User: A phenylalanine on one of the target's strands lies in the middle of this site, amid hydrophobic and positively charged neighbours. The target is the C2 domain of Caenorhabditis elegans 1-phosphatidylinositol 4,5-bisphosphate phosphodiesterase epsilon-1, and the binder is a nanobody.

The target sequence: LLYNKFLPLSKDIAGHSALLLNLTIISGQHVYPNTHYASLYVEIEVIGIHNDCVREKSKVVQRNSVNPIWNHTTQLRIACVDLAFLRIAVCDSGQNGRVVAHRVVPVKCIRPGFRHLPLRTPTNLPI

The starting nanobody: EVQLVESGGGLVQAGGSLRLSCVASGITVEYALLAWYRQPPGNERDWVATILEEFIEYADSVKGRFTVSRDNAKNTLYLQMNSLEPEDTATYYCWDMINKIWGQGTLVTVSS

The two are predicted to dock like this:
Amino acid sequence: LLYNKFLPLSKDIAGHSALLLNLTIISGQHVYPNTHYASLYVEIEVIGIHNDCVREKSKVVQRNSVNPIWNHTTQLRIACVDLAFLRIAVCDSGQNGRVVAHRVVPVKCIRPGFRHLPLRTPTNLPI
Amino acid sequence: EVQLVESGGGLVQAGGSLRLSCVASGITVEYALLAWYRQPPGNERDWVATILEEFIEYADSVKGRFTVSRDNAKNTLYLQMNSLEPEDTATYYCWDMINKIWGQGTLVTVSS
């Protein structure tokens, strides 16, 4: 599980719903079953219109797959919120960035404040 | 690997209905971010609808006439198309937005 801090800022651009999203990926909890010492990072992806697509990576937390703390803060500028999705993926640095768990949410459904984000396997099965 | 296979296309008269299917493997459609696109003859692919869990959005041109649904037991995504018009003639594709995988497409022809 991840703790998330969302600091929403909504600004309409002429004729479109737009958003400036301040996002902090704080930590994970038991995100990698049966593994305690993997070195994990988080990949943040916006999926949407071409101009909104972005990928970012957090720092790697070494040898802690139980409760890693990333505290990765980013500012995401999203021009077309209605078509945008946020993907949070936990990746194993020791396995060439293999995705261990992820979650996708519609950007328009994100609410401000501290949030827990339940993750799924890469094939979208519950963890 | 992720595979998507569309079916259910065919010839239908204007005003008619058709249901398209997209059978998936390598992902679970219940929680996948999936879309329907269509490519009219001689044109680029146009977005039709997107689904993620309970979240569904439609293009304005099809809203009210097309409905997306899933059968989780069959791992299949559907597109129910009602009140078809000749302008709906296109090859219809399902699209996995995360893995960036297209199906092969299924042709829908709407005759007047």

How do they fit together?

Reply: The structures are computed, and each effect comes from comparing predicted interfaces, with nothing measured. Numbering runs sequentially along each chain, without an antibody scheme.

That phenylalanine is the target's Phe85, contacted by the binder's Leu33, Thr50, Leu52, Phe55 and Met97. The binder's CDR1 reaches the target loop around Thr123 and Asn124, while its CDR2 glutamates pair with the target's Arg103, Arg120 and Lys108. This design is the initial reference.

User: What does V29I do in CDR1?

Reply: Predicted affinity rises, and this candidate becomes the reference. Neither valine nor isoleucine keeps a steady contact with the target, so the effect may be indirect, perhaps through the shape of the loop. The binder's Tyr31 gains contact with the target's Arg103, and Leu33 with Ile47. However, the binder's Thr28 loosens its hold on the target loop and Glu53 loses its salt bridge to Arg120, so the contacts offer no clear explanation.

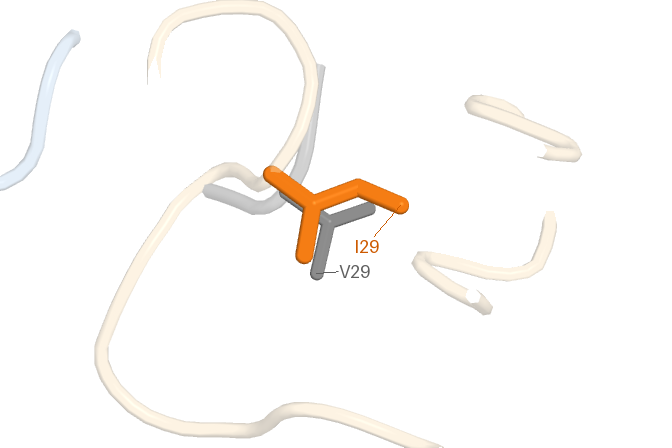
V29I, with no target residue near enough to draw; close-ups show the old side chain in gray, the new in orange and target residues in blue. In every panel, a dashed line is a polar contact in that particular model; the text goes by what most predictions agree on, which may be fewer bonds.

User: What about Y31L, in the same loop?

Reply: It is a poorer predicted binder than the reference. Leucine touches the same target residues as tyrosine: Arg103, Arg120 and Asn124. The difference may lie in the quality of those contacts, since an aromatic ring can interact with arginine's flat, charged end in a way that leucine cannot.

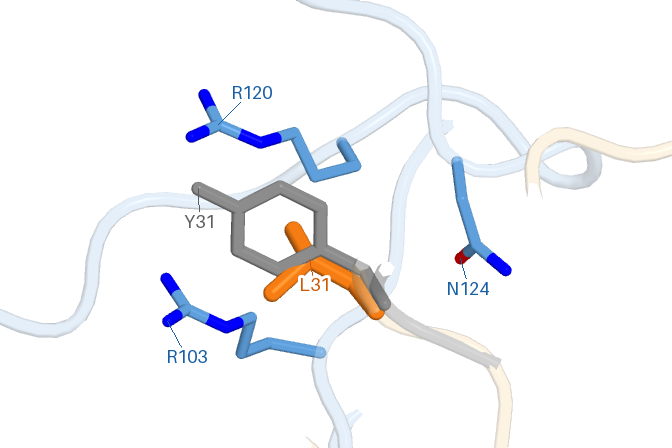
Y31L with the target's Arg103, Arg120 and Asn124.

User: How does E57S fare in CDR2?

Reply: Predicted affinity stays about level, and the reference stands. Glu57 forms a salt bridge with the target's Lys108, whereas serine makes no lasting contact. The bridge therefore seems to add little, as can happen when water competes for both charges.

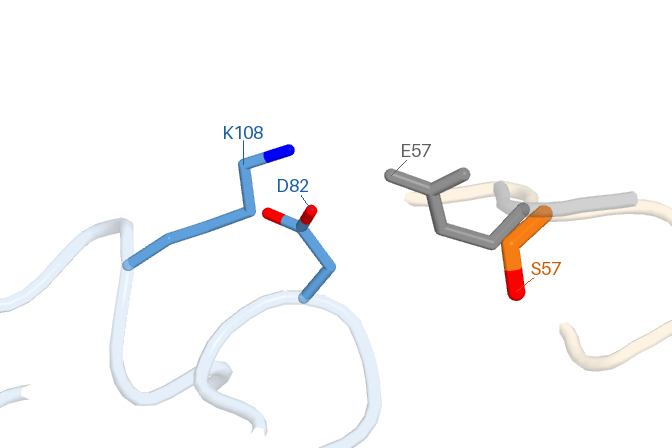
E57S with the target's Asp82 and Lys108.

User: And A32L, back in CDR1?

Reply: This candidate is far less likely to bind, by the model. Alanine only grazes the target's Asn124, and leucine does no more, although the binder's Tyr31 gains a hydrogen bond to Arg120. These contacts do not account for the drop. Possibly the loop has no room for a larger side chain.

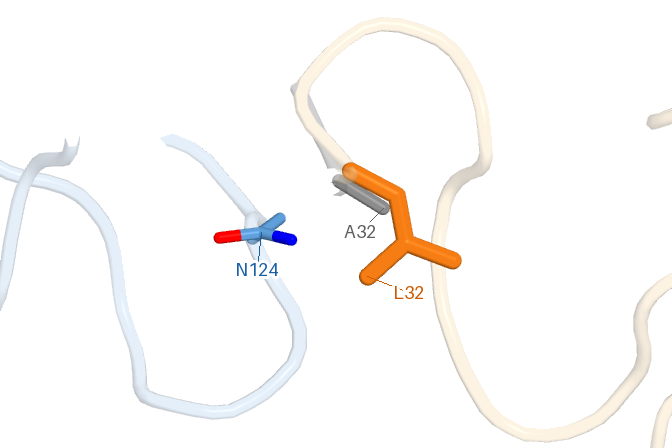
A32L with the target's Asn124.

User: What happens with A32F?

Reply: Predicted affinity falls steeply. The ring brushes the target's Pro122 instead of Asn124, and the binder's Tyr31 leaves Arg103. A new salt bridge from the binder's Lys100 to the target's Glu45 does not compensate. Both replacements suggest that position 32 needs to be small, so alanine stays.

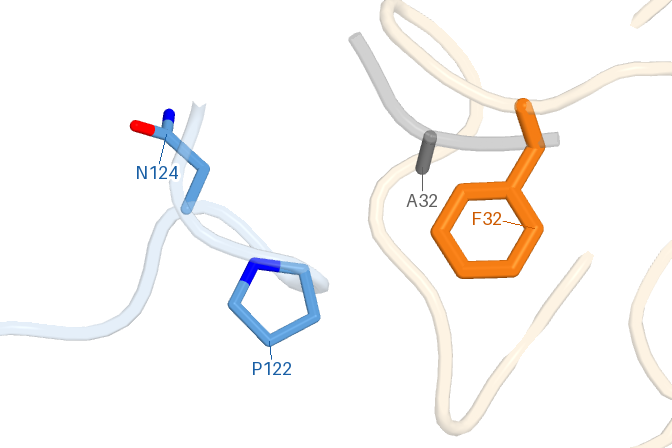
A32F with the target's Pro122 and Asn124.

User: Next door, what is the effect of L33W?

Reply: It makes a much poorer predicted binder. In the reference, Leu33 nestles against a hydrophobic patch formed by the target's Ile47, Phe85 and Val104. With tryptophan, the model cannot place the nanobody reliably, so no new contacts can be described. The double ring is probably too bulky for that space.

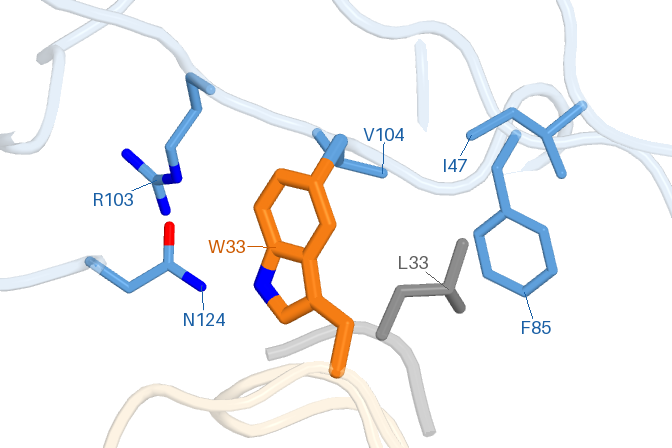
L33W with the target's Ile47, Phe85, Arg103, Val104 and Asn124.

User: How does L33Y compare with the reference?

Reply: By the model, it is less likely to bind. Tyrosine keeps the target's Val104 and reaches Asn124, but gives up Ile47 and Phe85. The binder's Thr28 also loses its backbone hydrogen bond with the target's Thr123, while Glu53 recovers its bridge to Arg120. The ring appears to fit the patch poorly and displace CDR1.

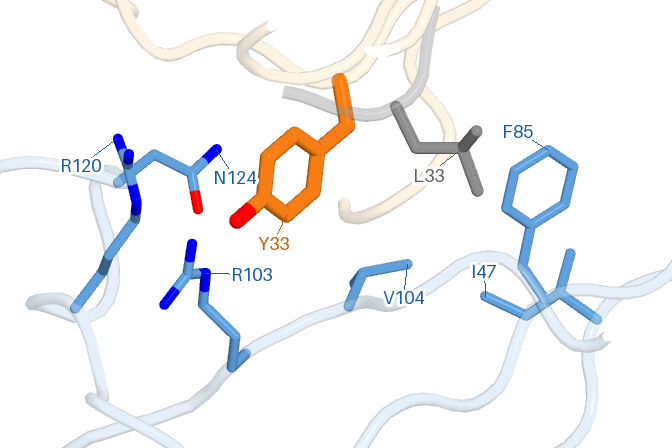
L33Y with the target's Ile47, Phe85, Arg103, Val104, Arg120 and Asn124.

User: And L33K?

Reply: Predicted affinity falls sharply, and the model settles on no trustworthy arrangement of the complex. In leucine's place, lysine would bring a charge into hydrophobic surroundings, which is usually costly. The three substitutions point to a compact, nonpolar side chain, and Leu33 remains.

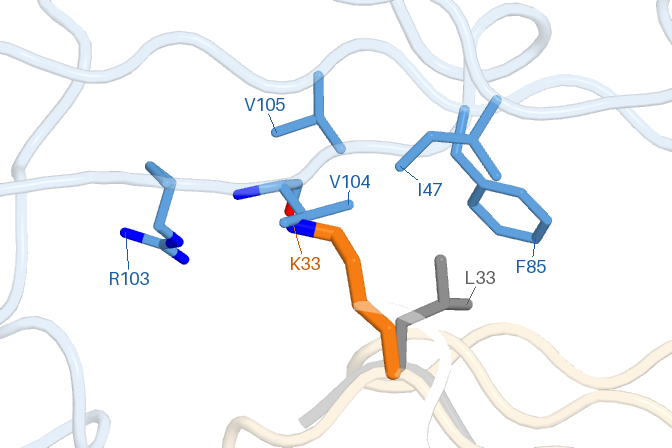
L33K laid onto the earlier design's pose, with the target's Ile47, Phe85, Arg103, Val104 and Val105.

User: Turning to CDR3, what does I98M do?

Reply: The result is a poorer predicted binder. Ile98 rests against the target's Arg87 and Val104. Methionine keeps Arg87 but trades Val104 for Ile47 and His102. Despite gains elsewhere, the binder's Thr28 loses the target's Thr123 and Asn124, and Tyr31 loses Arg103. The longer, flexible chain may seat the nanobody differently.

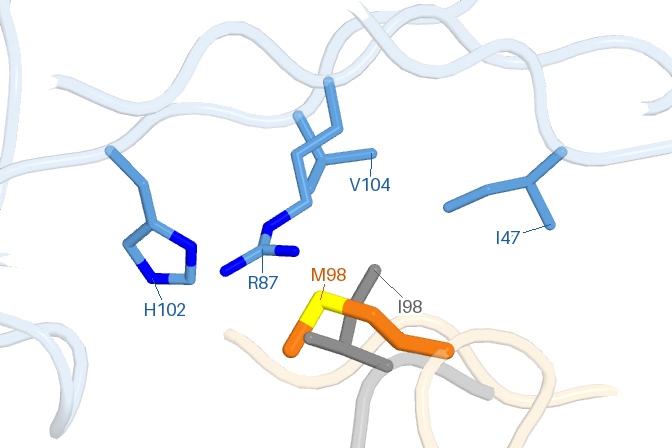
I98M with the target's Ile47, Arg87, His102 and Val104.

User: What about I98F?

Reply: The model rates it much less likely to bind. Phenylalanine lies against the target's Arg87 and His102 and misses Val104, and the same CDR1 contacts disappear as with methionine. A rigid ring presumably adapts even less well to the space that isoleucine fills.

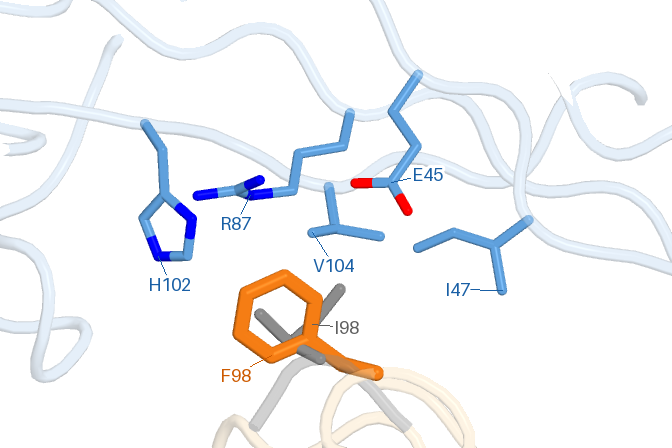
I98F with the target's Glu45, Ile47, Arg87, His102 and Val104.

User: What comes of E57K in CDR2?

Reply: It is a better predicted binder and becomes the reference, now carrying V29I+E57K. The salt bridge to the target's Lys108 gives way to two positive charges close together, which would ordinarily be unfavorable, so that contact does not explain the gain. The target's Asp82 is nearby and might suit a lysine. As with serine, the original bridge appears dispensable.

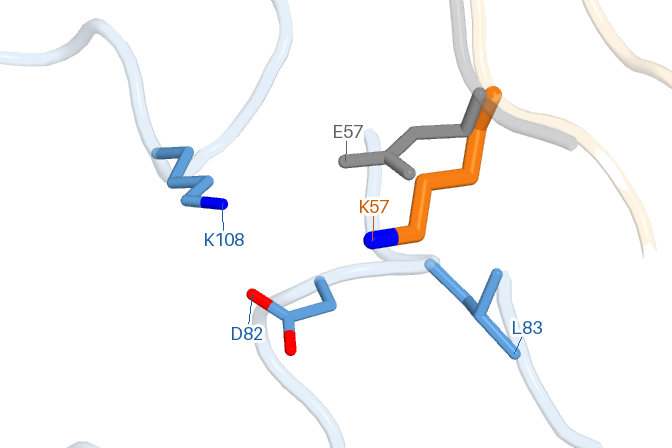
E57K with the target's Asp82, Leu83 and Lys108.

User: How does Y31L behave on this reference?

Reply: Predicted affinity falls here too. Both side chains touch the target's Arg120 and Asn124, and the binder's Thr28 even adds a backbone hydrogen bond to Asn124. The same result in two backgrounds supports the idea that tyrosine's ring or hydroxyl suits this polar surface better.

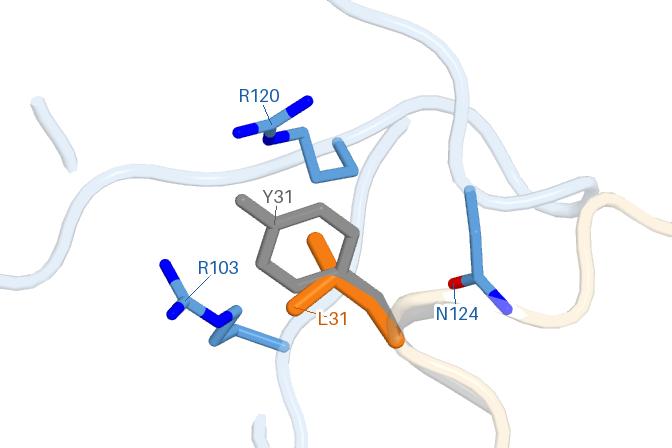
Y31L with the target's Arg103, Arg120 and Asn124.

User: What does I98A give in CDR3?

Reply: This candidate is less likely to bind, according to the model. Alanine still touches the target's Arg87 and adds a backbone hydrogen bond to it, but no longer reaches Val104. All three replacements lose Val104, suggesting that isoleucine's size and branched shape matter for that contact. Ile98 is retained.

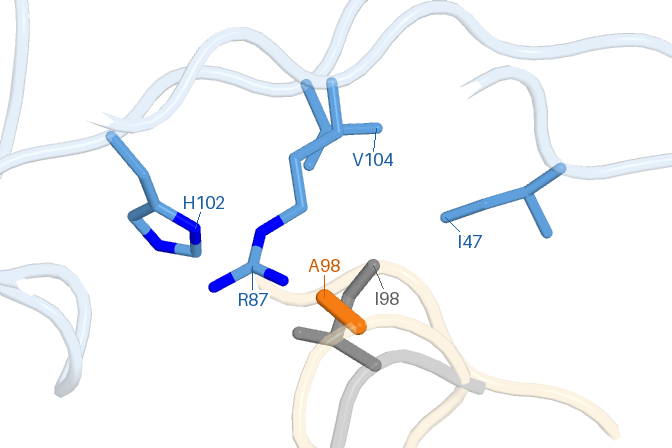
I98A with the target's Ile47, Arg87, His102 and Val104.

User: And F55I in CDR2?

Reply: A far poorer predicted binder results. Phe55 spans the target's Phe85, Pro106 and Lys108, while isoleucine holds only Pro106. Being hydrophobic is apparently not enough here: a broad ring seems necessary to reach both Phe85 and the lysine's carbon chain.

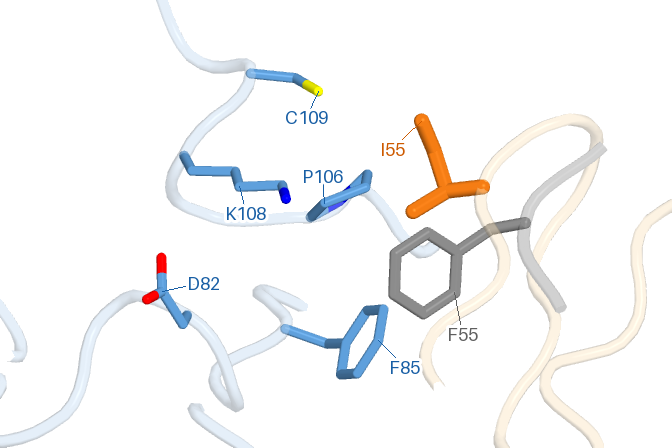
F55I with the target's Asp82, Phe85, Pro106, Lys108 and Cys109.

User: What is the outcome of T28D in CDR1?

Reply: Predicted affinity is essentially unchanged, so the reference keeps threonine. Aspartate preserves the backbone hydrogen bond with the target's Thr123 and the contact with Asn124, and also touches Leu125. A bond between two backbones needs no particular side chain, which may explain the tolerance.

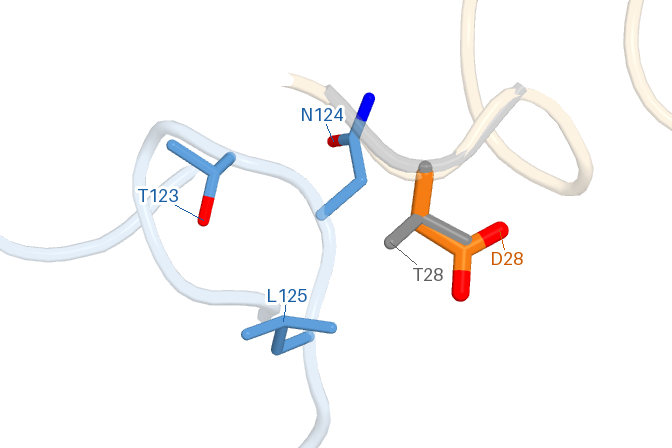
T28D with the target's Thr123, Asn124 and Leu125.

User: How does F55Y fare?

Reply: It is more likely to bind, by the model, and becomes the reference. Tyrosine keeps the ring's contacts with the target's Phe85, Pro106 and Lys108, adds Cys109, and forms a hydrogen bond to the backbone of Asp82. The hydroxyl probably supplies a polar anchor while preserving the packing that isoleucine loses.

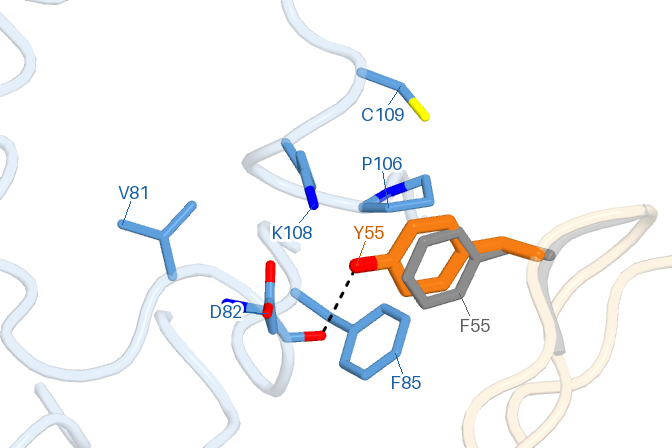
F55Y with the target's Val81, Asp82, Phe85, Pro106, Lys108 and Cys109.

User: Which design comes out best overall?

Reply: The one with V29I+F55Y+E57K, a far better predicted binder than the start, with a confidently modelled interface. In it, Lys57 rests against the target's Asp82 and Leu83 while remaining near Lys108.

Its sequence: EVQLVESGGGLVQAGGSLRLSCVASGITIEYALLAWYRQPPGNERDWVATILEEYIKYADSVKGRFTVSRDNAKNTLYLQMNSLEPEDTATYYCWDMINKIWGQGTLVTVSS

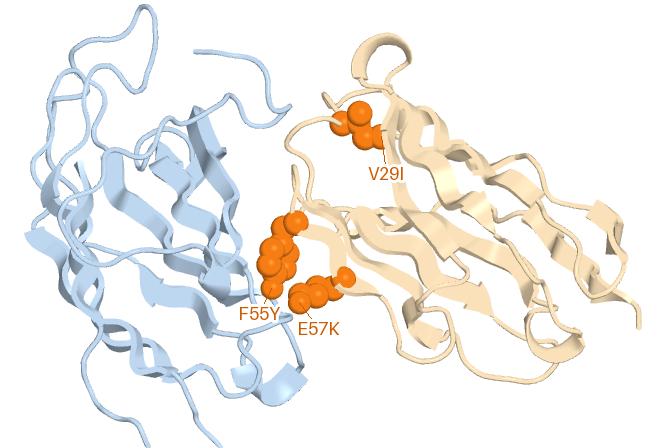
The whole final complex, with the target in pale blue, the binder in pale orange and the side chains that differ from the start as orange spheres.

User: What does this target want from a binder?

Reply: The predictions favor closely fitted cover for the target's hydrophobic surface around Ile47, Phe85, Val104 and Pro106. On the binder, that means leucine at 33, isoleucine at 98 and an aromatic ring at 55, preferably tyrosine, which also bonds to the target's Asp82 backbone. The binder's Trp47, Thr50 and Leu52 share in the packing and Glu53 pairs with the target's Arg103, though no candidate varies them.

Around that core, the model prefers tyrosine at binder position 31, facing the target's arginines, alanine at 32, and, for less clear reasons, isoleucine at 29 and lysine at 57. Position 28 accepts threonine or aspartate.

The changes it disfavors are bulk at 32, aromatic rings or lysine at 33, methionine, phenylalanine or alanine at 98, and aliphatic replacements for the rings at 31 and 55. Preserving those shapes appears to matter more for predicted affinity than keeping a salt bridge to the target's Lys108.